The target was a cyclic nucleotide-binding domain-containing protein from Acholeplasma, possibly a single domain of it: MNYELFEFSQEGYKSLMTYQNWRVAILNYIDDCSLDGLIYFEAHHETDEVFVLLDGSATLLFLDVNDEKSLSIEAVHLEKNKIYNVKKDVYHTQVLSIDAKLLIIEEDNTGDLNSTKYYIDSKLRTKIKEIL

The starting binder was a nanobody of 117 residues: QVQLVESGGGLVQAGDSLRLSCAASGRTFSSLLMGWFRQAPGKERERVASINPDGSFTDYADSVKGRFTISRDNAKRTLYLQMNTLKPEDTAVYYCAASRDFRRRYWGQGTQVTVSS

Structure prediction before any mutation:
């Protein structure tokens, strides 16, 4: 067999293949990726995370948590078929359109044991809505 | 797999209180992000409240702040919504929801809350 073919059209995140230490996943729309459904930013401490927008529209949100009193948010609207590499230890999340599809690549060992969540309260949600 | 079953809905008058419950099956209840959503006739489903796995963080929609309280009992695998000072605009089907790591969102079947003036 010369190649493998993977597809994923259901909602949410699914890891589709693993090679050596890295995995390739698809993230499709799920309510957790809507503006009103966001719950947390997440930082991964042992991997960068590659994002490629394949379809629809998507915005990456970055949270700077160096000082809780001076939280700041950056939004990056993804261009289709460009490679965005989110650096390790950077708090991020994503807002997707209903038809969005993202390709994601990261270390296969990425999970709760090497990641940190920053939960979104109503004040932070208001800040997000103001910049989008 | 997670199954969610809501209860406690009903018909009440404005100013009344109701407590909704959501029973969850599954050994991973204590690791789930949980929330309550509602959908009024002809409107989009909206988030009402959310709570993180250990209950240390809660958040509310502006329309219910001060009147509704979300809580969870991980030992009993149950999510609660205490709704005080109910208004006619709170009339909706209320849904329990759970998720983990963007993989899949689980929804209950919903429970009707009707608030008459």
């Amino acid at each position: 067999m010369n190649y493998e073919l993977f597809e994923f059209s259901q909602e949410g995140y699914k890891s589709l293949m693993t090679y050596q230490n890295w995995r390739v996943a698809i993230l499709n729309y799920i309510d957790d990726c809507s503006l009103d459904g966001l719950i947390y930013f997440e930082a991964h401490h042992e991997t960068d995370e590659v994002f490629v927008l394949l379809d629809g529209s998507a915005t990456l949100l970055f949270l700077d948590v160096n000082d809780e009193k001076s939280l700041s948010i950056e939004a990056v609207h993804l261009e289709k078929n460009k490679i965005y590499n989110v650096k390790k230890d950077v708090y991020h999340t994503q807002v997707l359109s209903i038809d969005a599809k993202l390709l994601i690549i990261e270390e296969d060992n990425t999970g709760d044991l090497n990641s940190t969540k920053y939960y979104i309260d109503s004040k932070l949600r208001t800040k997000i809505k103001e910049i989008l | 797999q997670v199954q969610l079953v809501e209860s406690g809905g009903g018909l009440v008058q404005a100013g009344d209180s109701l407590r909704l419950s959501c029973a969850a099956s599954g050994r991973t209840f204590s690791s789930l992000l949980m929330g309550w959503f509602r959908q009024a006739p002809g409107k989009e489903r909206e988030r009402v409240a959310s709570i993180n796995p250990d209950g240390s963080f809660t958040d509310y929609a502006d329309s219910v702040k001060g009147r509704f309280t979300i809580s969870r009992d991980n030992a009993k695998r149950t999510l609660y919504l205490q709704m005080n000072t109910l208004k006619p605009e709170d009339t909706a089907v209320y849904y329990c929801a759970a998720s983990r790591d963007f993989r899949r969102r689980y929804w209950g079947q919903g429970t009707q809350v009707t608030v008459s003036s």

The site combined acidic and hydrophobic surfaces. The nanobody's third binding loop, CDR3, met target Tyr13, Tyr40 and a loop bearing Asp31 and Asp32. CDR1 touched target Ile39, Tyr40 and Tyr119, while CDR2 lay along the target from Tyr119 to Arg125.

All structures and effects described here came from computational prediction, and real binding may differ. Numbering is sequential along each chain and follows no antibody scheme. Each step mutated the best nanobody so far, called the reference, and was judged against it.

## Step 1: Phe57 and Asp101

The variant with valine in place of Phe57 and glutamine in place of Asp101 was predicted to bind worse. Valine kept target Tyr119 and Asp121 but lost Ile120. Glutamine exchanged a salt bridge to target Lys117 for hydrogen bonds to the backbone of Ile39 and Tyr40. Either mutation could have been responsible, and the pair was discarded.

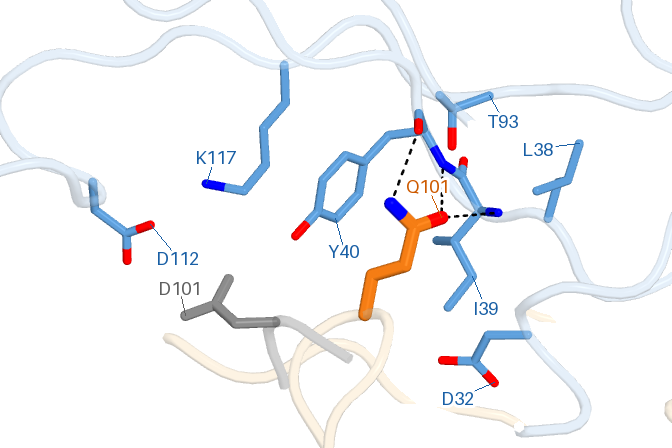
Glutamine (orange) in place of Asp101 (gray), with target residues including Ile39, Tyr40 and Lys117 (blue). Throughout, dashed lines are the polar contacts of just the one model drawn; only those that persist from model to model count as bonds in the text.

## Step 2: Leu32 and Phe57

With tyrosine in place of Leu32 and valine in place of Phe57, predicted binding tightened. Binder position 32 made no steady contact before or after, and valine again lost target Ile120. Elsewhere, binder Pro53 settled against target Tyr119, and binder Arg47 and Asp59 gained hydrogen bonds. The loops may have seated better, although neither mutation could be credited alone. This variant became the reference.

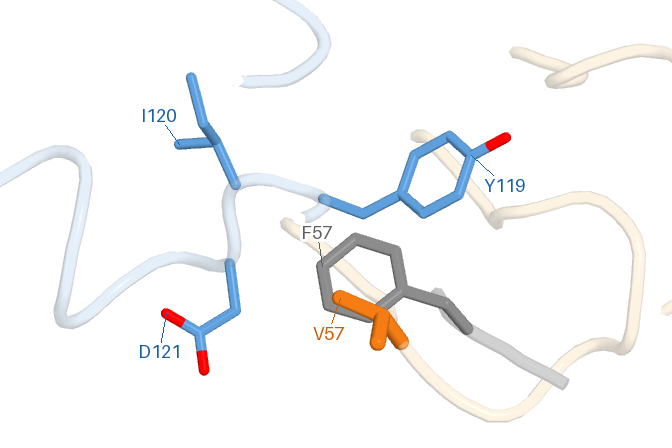
Valine in place of Phe57, beside target Tyr119, Ile120 and Asp121.

## Step 3: Asn52 and Arg100

Valine in place of Asn52, with tyrosine in place of Arg100, was a large loss for predicted binding. Asn52 had rested on target Tyr119, and the backbone of Arg100 had hydrogen-bonded to target Tyr40. The variant could not be placed reliably, leaving its contacts unknown, and was dropped.

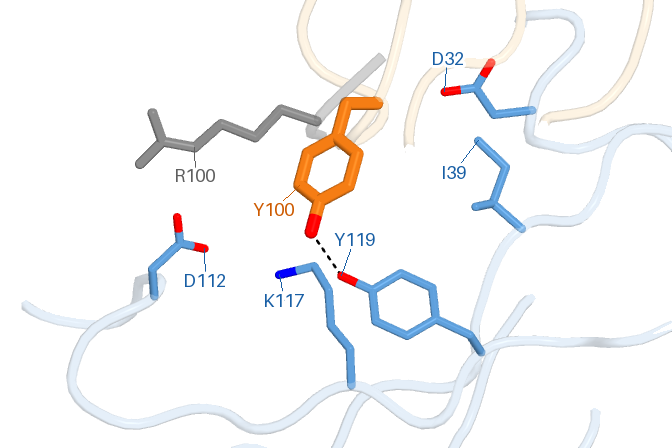
Tyrosine in place of Arg100, with target Asp112, Lys117 and Tyr119.

## Step 4: Asp59

The variant with serine in place of Asp59 bound worse in the prediction. Aspartate had formed a salt bridge with target Arg125 and hydrogen bonds with Ser122, whereas serine only grazed Arg125. It was probably too short, and lacked the charge, to hold this helix. The reference stood.

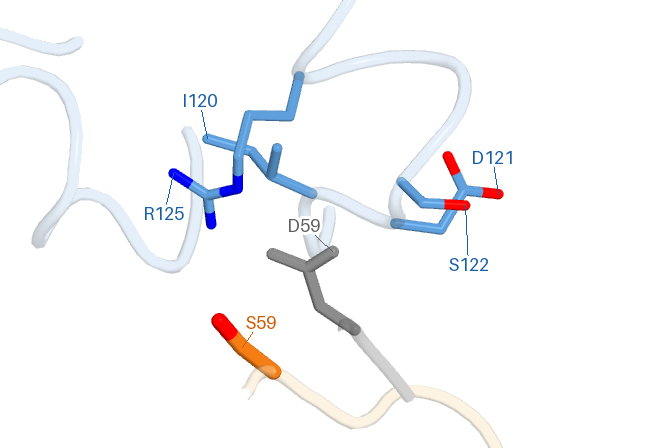
Serine in place of Asp59, near target Asp121, Ser122 and Arg125.

## Step 5: Phe102

Introducing histidine in place of Phe102 gave tighter computed binding. Histidine preserved the backbone hydrogen bond to target Tyr13 and the packing against Cys33 and Tyr40. It gave up target Ile30 and Asp32 but hydrogen-bonded to Gln94. A ring with polar nitrogens seemed to suit this partly polar surface, and the mutation was carried forward.

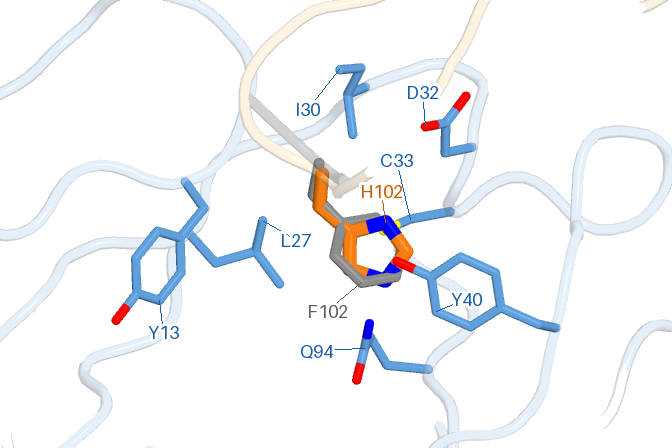
Histidine in place of Phe102, among target Tyr13, Cys33, Tyr40 and Gln94.

## Step 6: Asp101 and Arg105

Proline in place of Asp101, with tyrosine in place of Arg105, cost predicted binding heavily. Asp101 had scarcely touched the target, but Arg105 had formed salt bridges with target Asp31 and Asp32. No dependable complex emerged, and the pair was rejected. Lost charge pairing or a loop constrained by proline could each explain this.

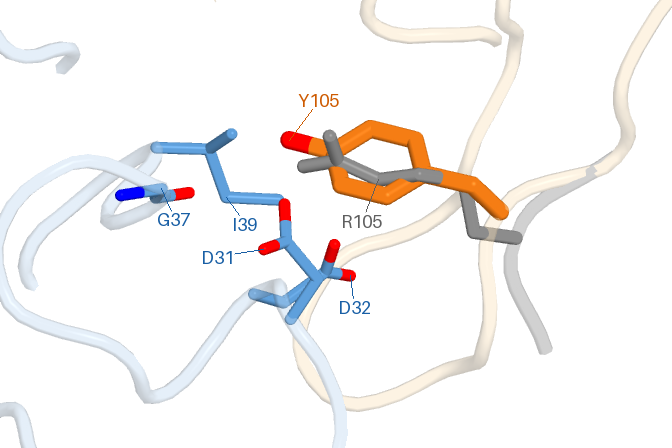
Tyrosine in place of Arg105, overlaid on the reference pose near target Asp31 and Asp32.

## Step 7: Asp59

The variant with serine in place of Asp59, now alongside binder His102, was predicted to bind far worse. Aspartate had again engaged target Ser122 and Arg125, and without it the nanobody's position was uncertain. This supported an anchoring role for Asp59, which was retained.

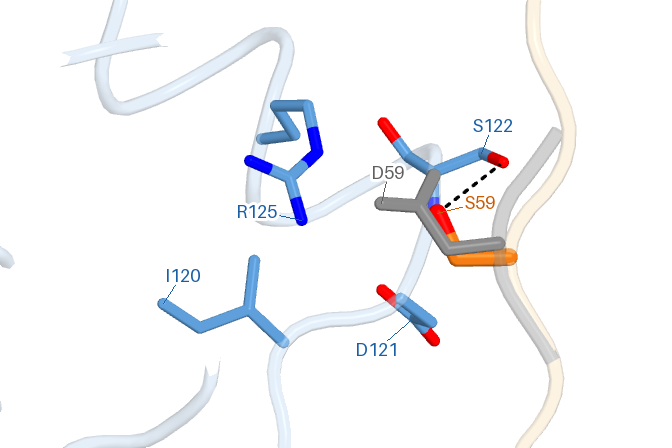
Serine in place of Asp59, with target Ile120, Asp121, Ser122 and Arg125.

## Step 8: Asn52

With valine in place of Asn52 alone, modelled binding became much looser. Valine still touched target Tyr119, but binder Leu33 lost that ring, and binder Arg47 lost its salt bridge to target Asp36. Branching close to the backbone may have disturbed the seating of CDR2. Asparagine was kept.

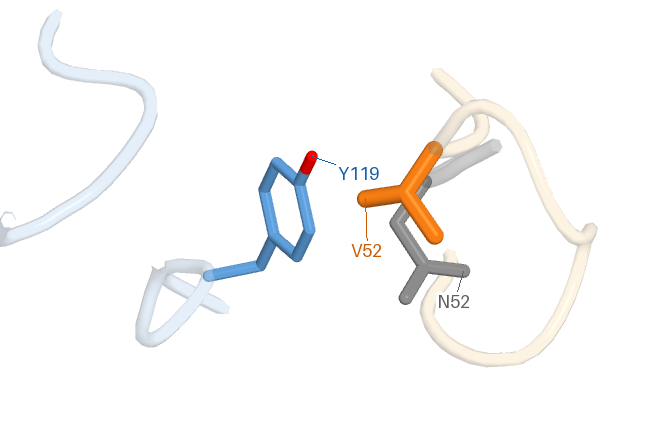
Valine in place of Asn52, beside target Tyr119.

## Step 9: Asn52

Isoleucine in place of Asn52 was a large predicted loss and was not adopted. No reliable arrangement showed whether the contact with target Tyr119 survived. Since isoleucine and valine are both branched and nonpolar, the shape or polarity of asparagine probably mattered.

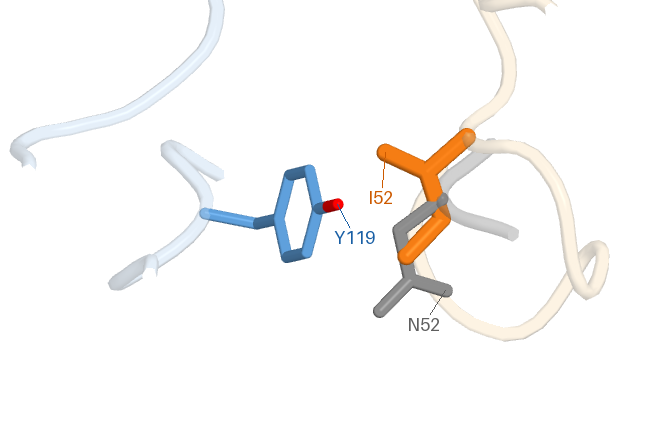
Isoleucine in place of Asn52, beside target Tyr119.

## Step 10: Arg105

The variant with valine in place of Arg105 was expected to bind far worse. It could not be positioned with confidence and was set aside. A short, neutral side chain cannot reproduce arginine's salt bridges to target Asp31 and Asp32, which suggested a need for positive charge here.

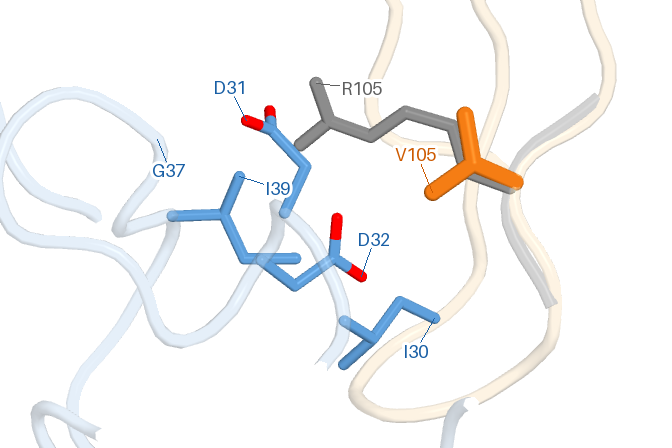
Valine in place of Arg105, overlaid on the reference pose near target Ile30, Asp31 and Asp32.

## Step 11: Arg103

Introducing asparagine in place of Arg103 loosened predicted binding. Arginine had lain against target Tyr13, whereas asparagine only brushed Ile30, and binder Arg47 also lost its salt bridge. These losses apparently outweighed any relief of repulsion from target Arg23. The reference was unchanged.

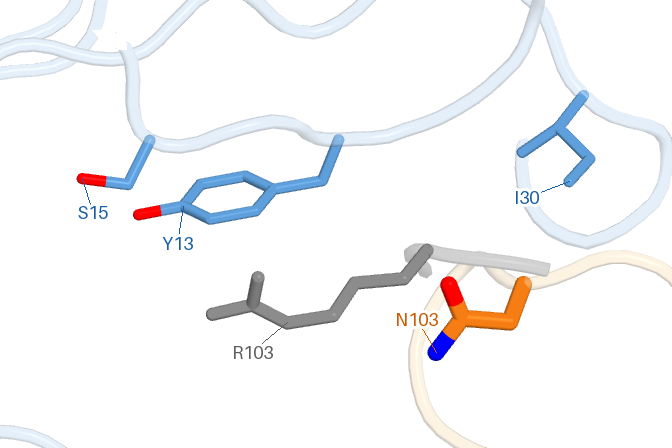
Asparagine in place of Arg103, with target Tyr13, Ser15 and Ile30.

## Step 12: Arg104 and Arg105

Asparagine in place of Arg104, with serine in place of Arg105, was a severe loss for computed binding. No trustworthy complex resulted, and neither mutation was kept. Arg104 had only grazed target Ile30, so removing the salt bridges of Arg105 was the likelier cause, though this step did not separate them.

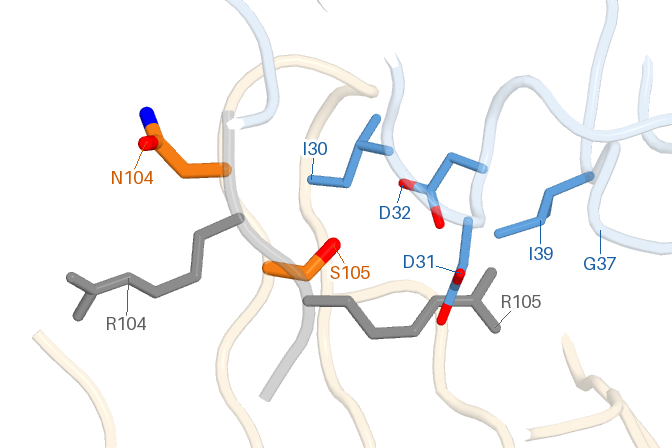
Serine in place of Arg105 and asparagine in place of Arg104, near target Ile30, Asp31 and Asp32.

## Step 13: Leu33

The variant with phenylalanine in place of Leu33 was predicted to bind worse. Both side chains touched target Ile39 and Tyr119, so local contacts did not explain the result. Binder Arg47 lost its salt bridge to target Asp36, perhaps because the bulkier ring shifted the interface. Leucine stayed.

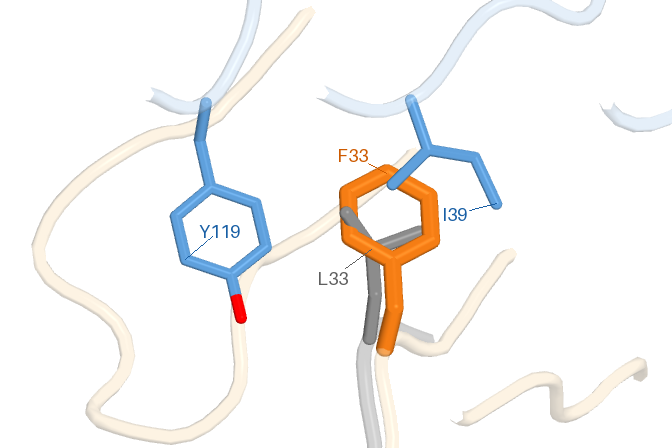
Phenylalanine in place of Leu33, with target Ile39 and Tyr119.

## Step 14: Arg103

With lysine in place of Arg103, predicted binding held roughly steady. Lysine preserved the packing against target Tyr13 without the close approach to Arg23. Either long, basic side chain seemed adequate, and the reference kept arginine.

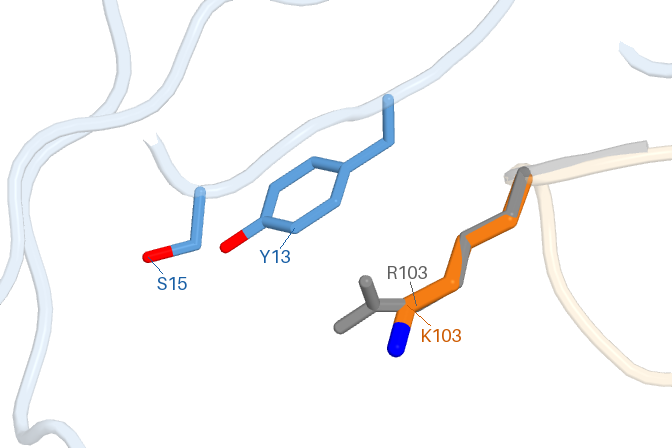
Lysine in place of Arg103, beside target Tyr13 and Ser15.

## Step 15: Arg100

Methionine in place of Arg100 was a large loss for modelled binding. The backbone hydrogen bond to target Tyr40 disappeared, methionine found no lasting contact, and binder Arg47 lost its salt bridge. Because Arg100 had bonded through its backbone, its side chain may have acted indirectly by shaping CDR3. It was retained.

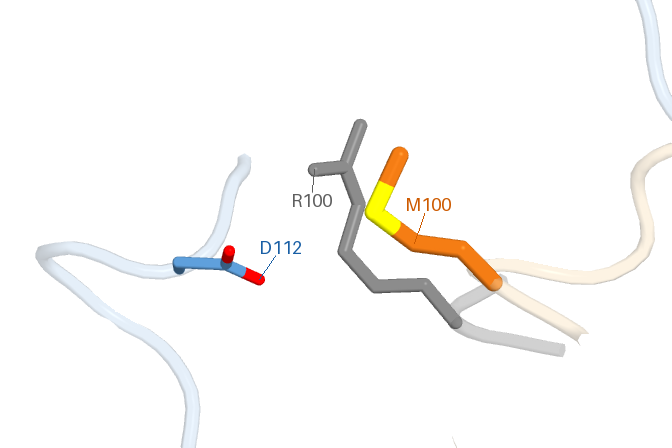
Methionine in place of Arg100, near target Asp112.

## Step 16: Arg105

The variant with lysine in place of Arg105 was predicted to bind better. Lysine maintained the salt bridges to target Asp31 and Asp32 and added packing against Ile30 and Asp31, while binder Trp107 also reached target Asp31. The smaller charged group may have allowed a closer fit. This variant became the reference.

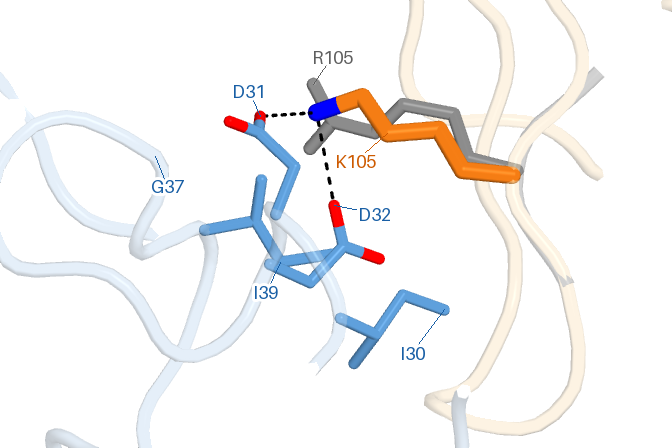
Lysine in place of Arg105, with target Ile30, Asp31 and Asp32.

## Step 17: Arg103

Introducing asparagine in place of Arg103, now alongside binder Lys105, made computed binding much looser. Packing against target Tyr13 again gave way to a glancing contact with Ile30, and binder Arg47 lost bonds to target Asp36. A new salt bridge between binder Arg100 and target Asp112 apparently did not compensate, and the mutation was dropped.

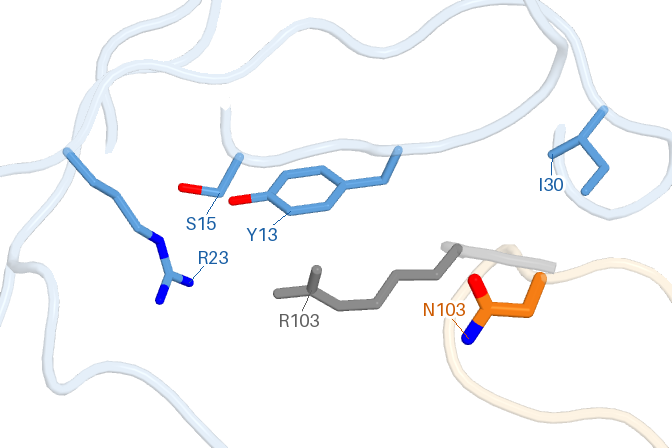
Asparagine in place of Arg103, with target Tyr13, Arg23 and Ile30.

## Step 18: Asp59

Glutamate in place of Asp59 was a large loss for predicted binding. It kept the salt bridge to target Arg125 but lost the hydrogen bonds to Ser122, and binder Arg47 lost bonds to target Asp36. Together with the serine results, this suggested that both charge and length mattered. Aspartate remained.

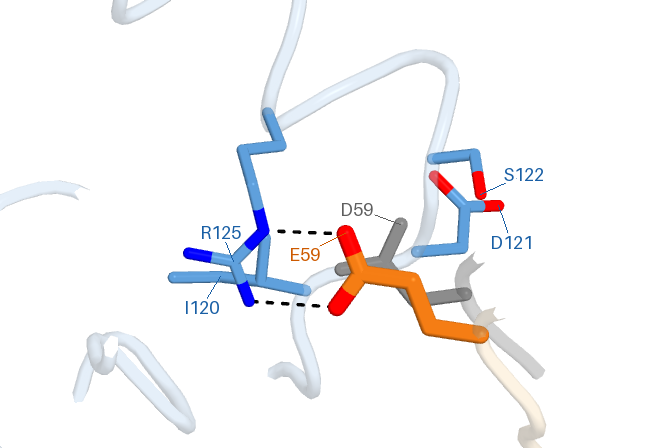
Glutamate in place of Asp59, near target Asp121, Ser122 and Arg125.

## The resulting design

The best design came from step 16: QVQLVESGGGLVQAGDSLRLSCAASGRTFSSYLMGWFRQAPGKERERVASINPDGSVTDYADSVKGRFTISRDNAKRTLYLQMNTLKPEDTAVYYCAASRDHRRKYWGQGTQVTVSS

It carried tyrosine in place of Leu32, valine in place of Phe57, histidine in place of Phe102 and lysine in place of Arg105. It was predicted to bind far better than the starting nanobody, with a confidently modelled interface.

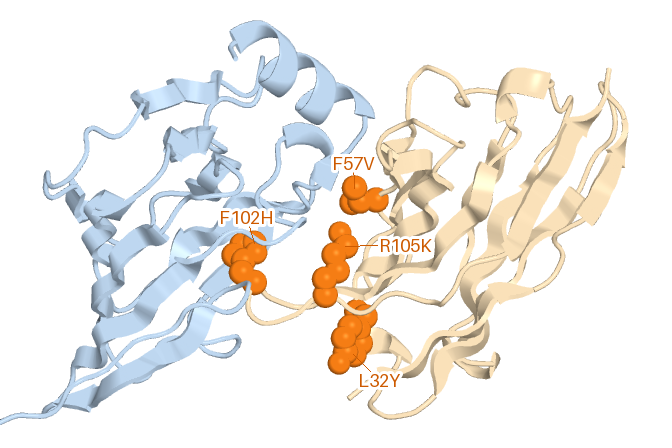
The final complex, with the target pale blue, the binder pale orange and the mutated side chains as orange spheres.

The predictions favored closely fitted charges at two points on the binder: aspartate at 59 for target Ser122 and Arg125, and a positive residue at 105, preferably lysine, for target Asp31 and Asp32. They also favored histidine at binder position 102, reaching target Gln94, and arginine or lysine at binder position 103, against target Tyr13. Target Tyr119 was best met by binder Leu33, Asn52, Pro53 and Val57, although the valine was favored only together with binder Tyr32. Binder Arg47 was never mutated, but its salt bridge to target Asp36 vanished in several poorer variants.

On the binder, the predictions argued against serine or glutamate at 59, neutral residues at 105, branched hydrophobic residues at 52, phenylalanine at 33 and asparagine at 103. They also favored keeping Arg100 over methionine, even though its side chain had no evident partner on the target in the reference.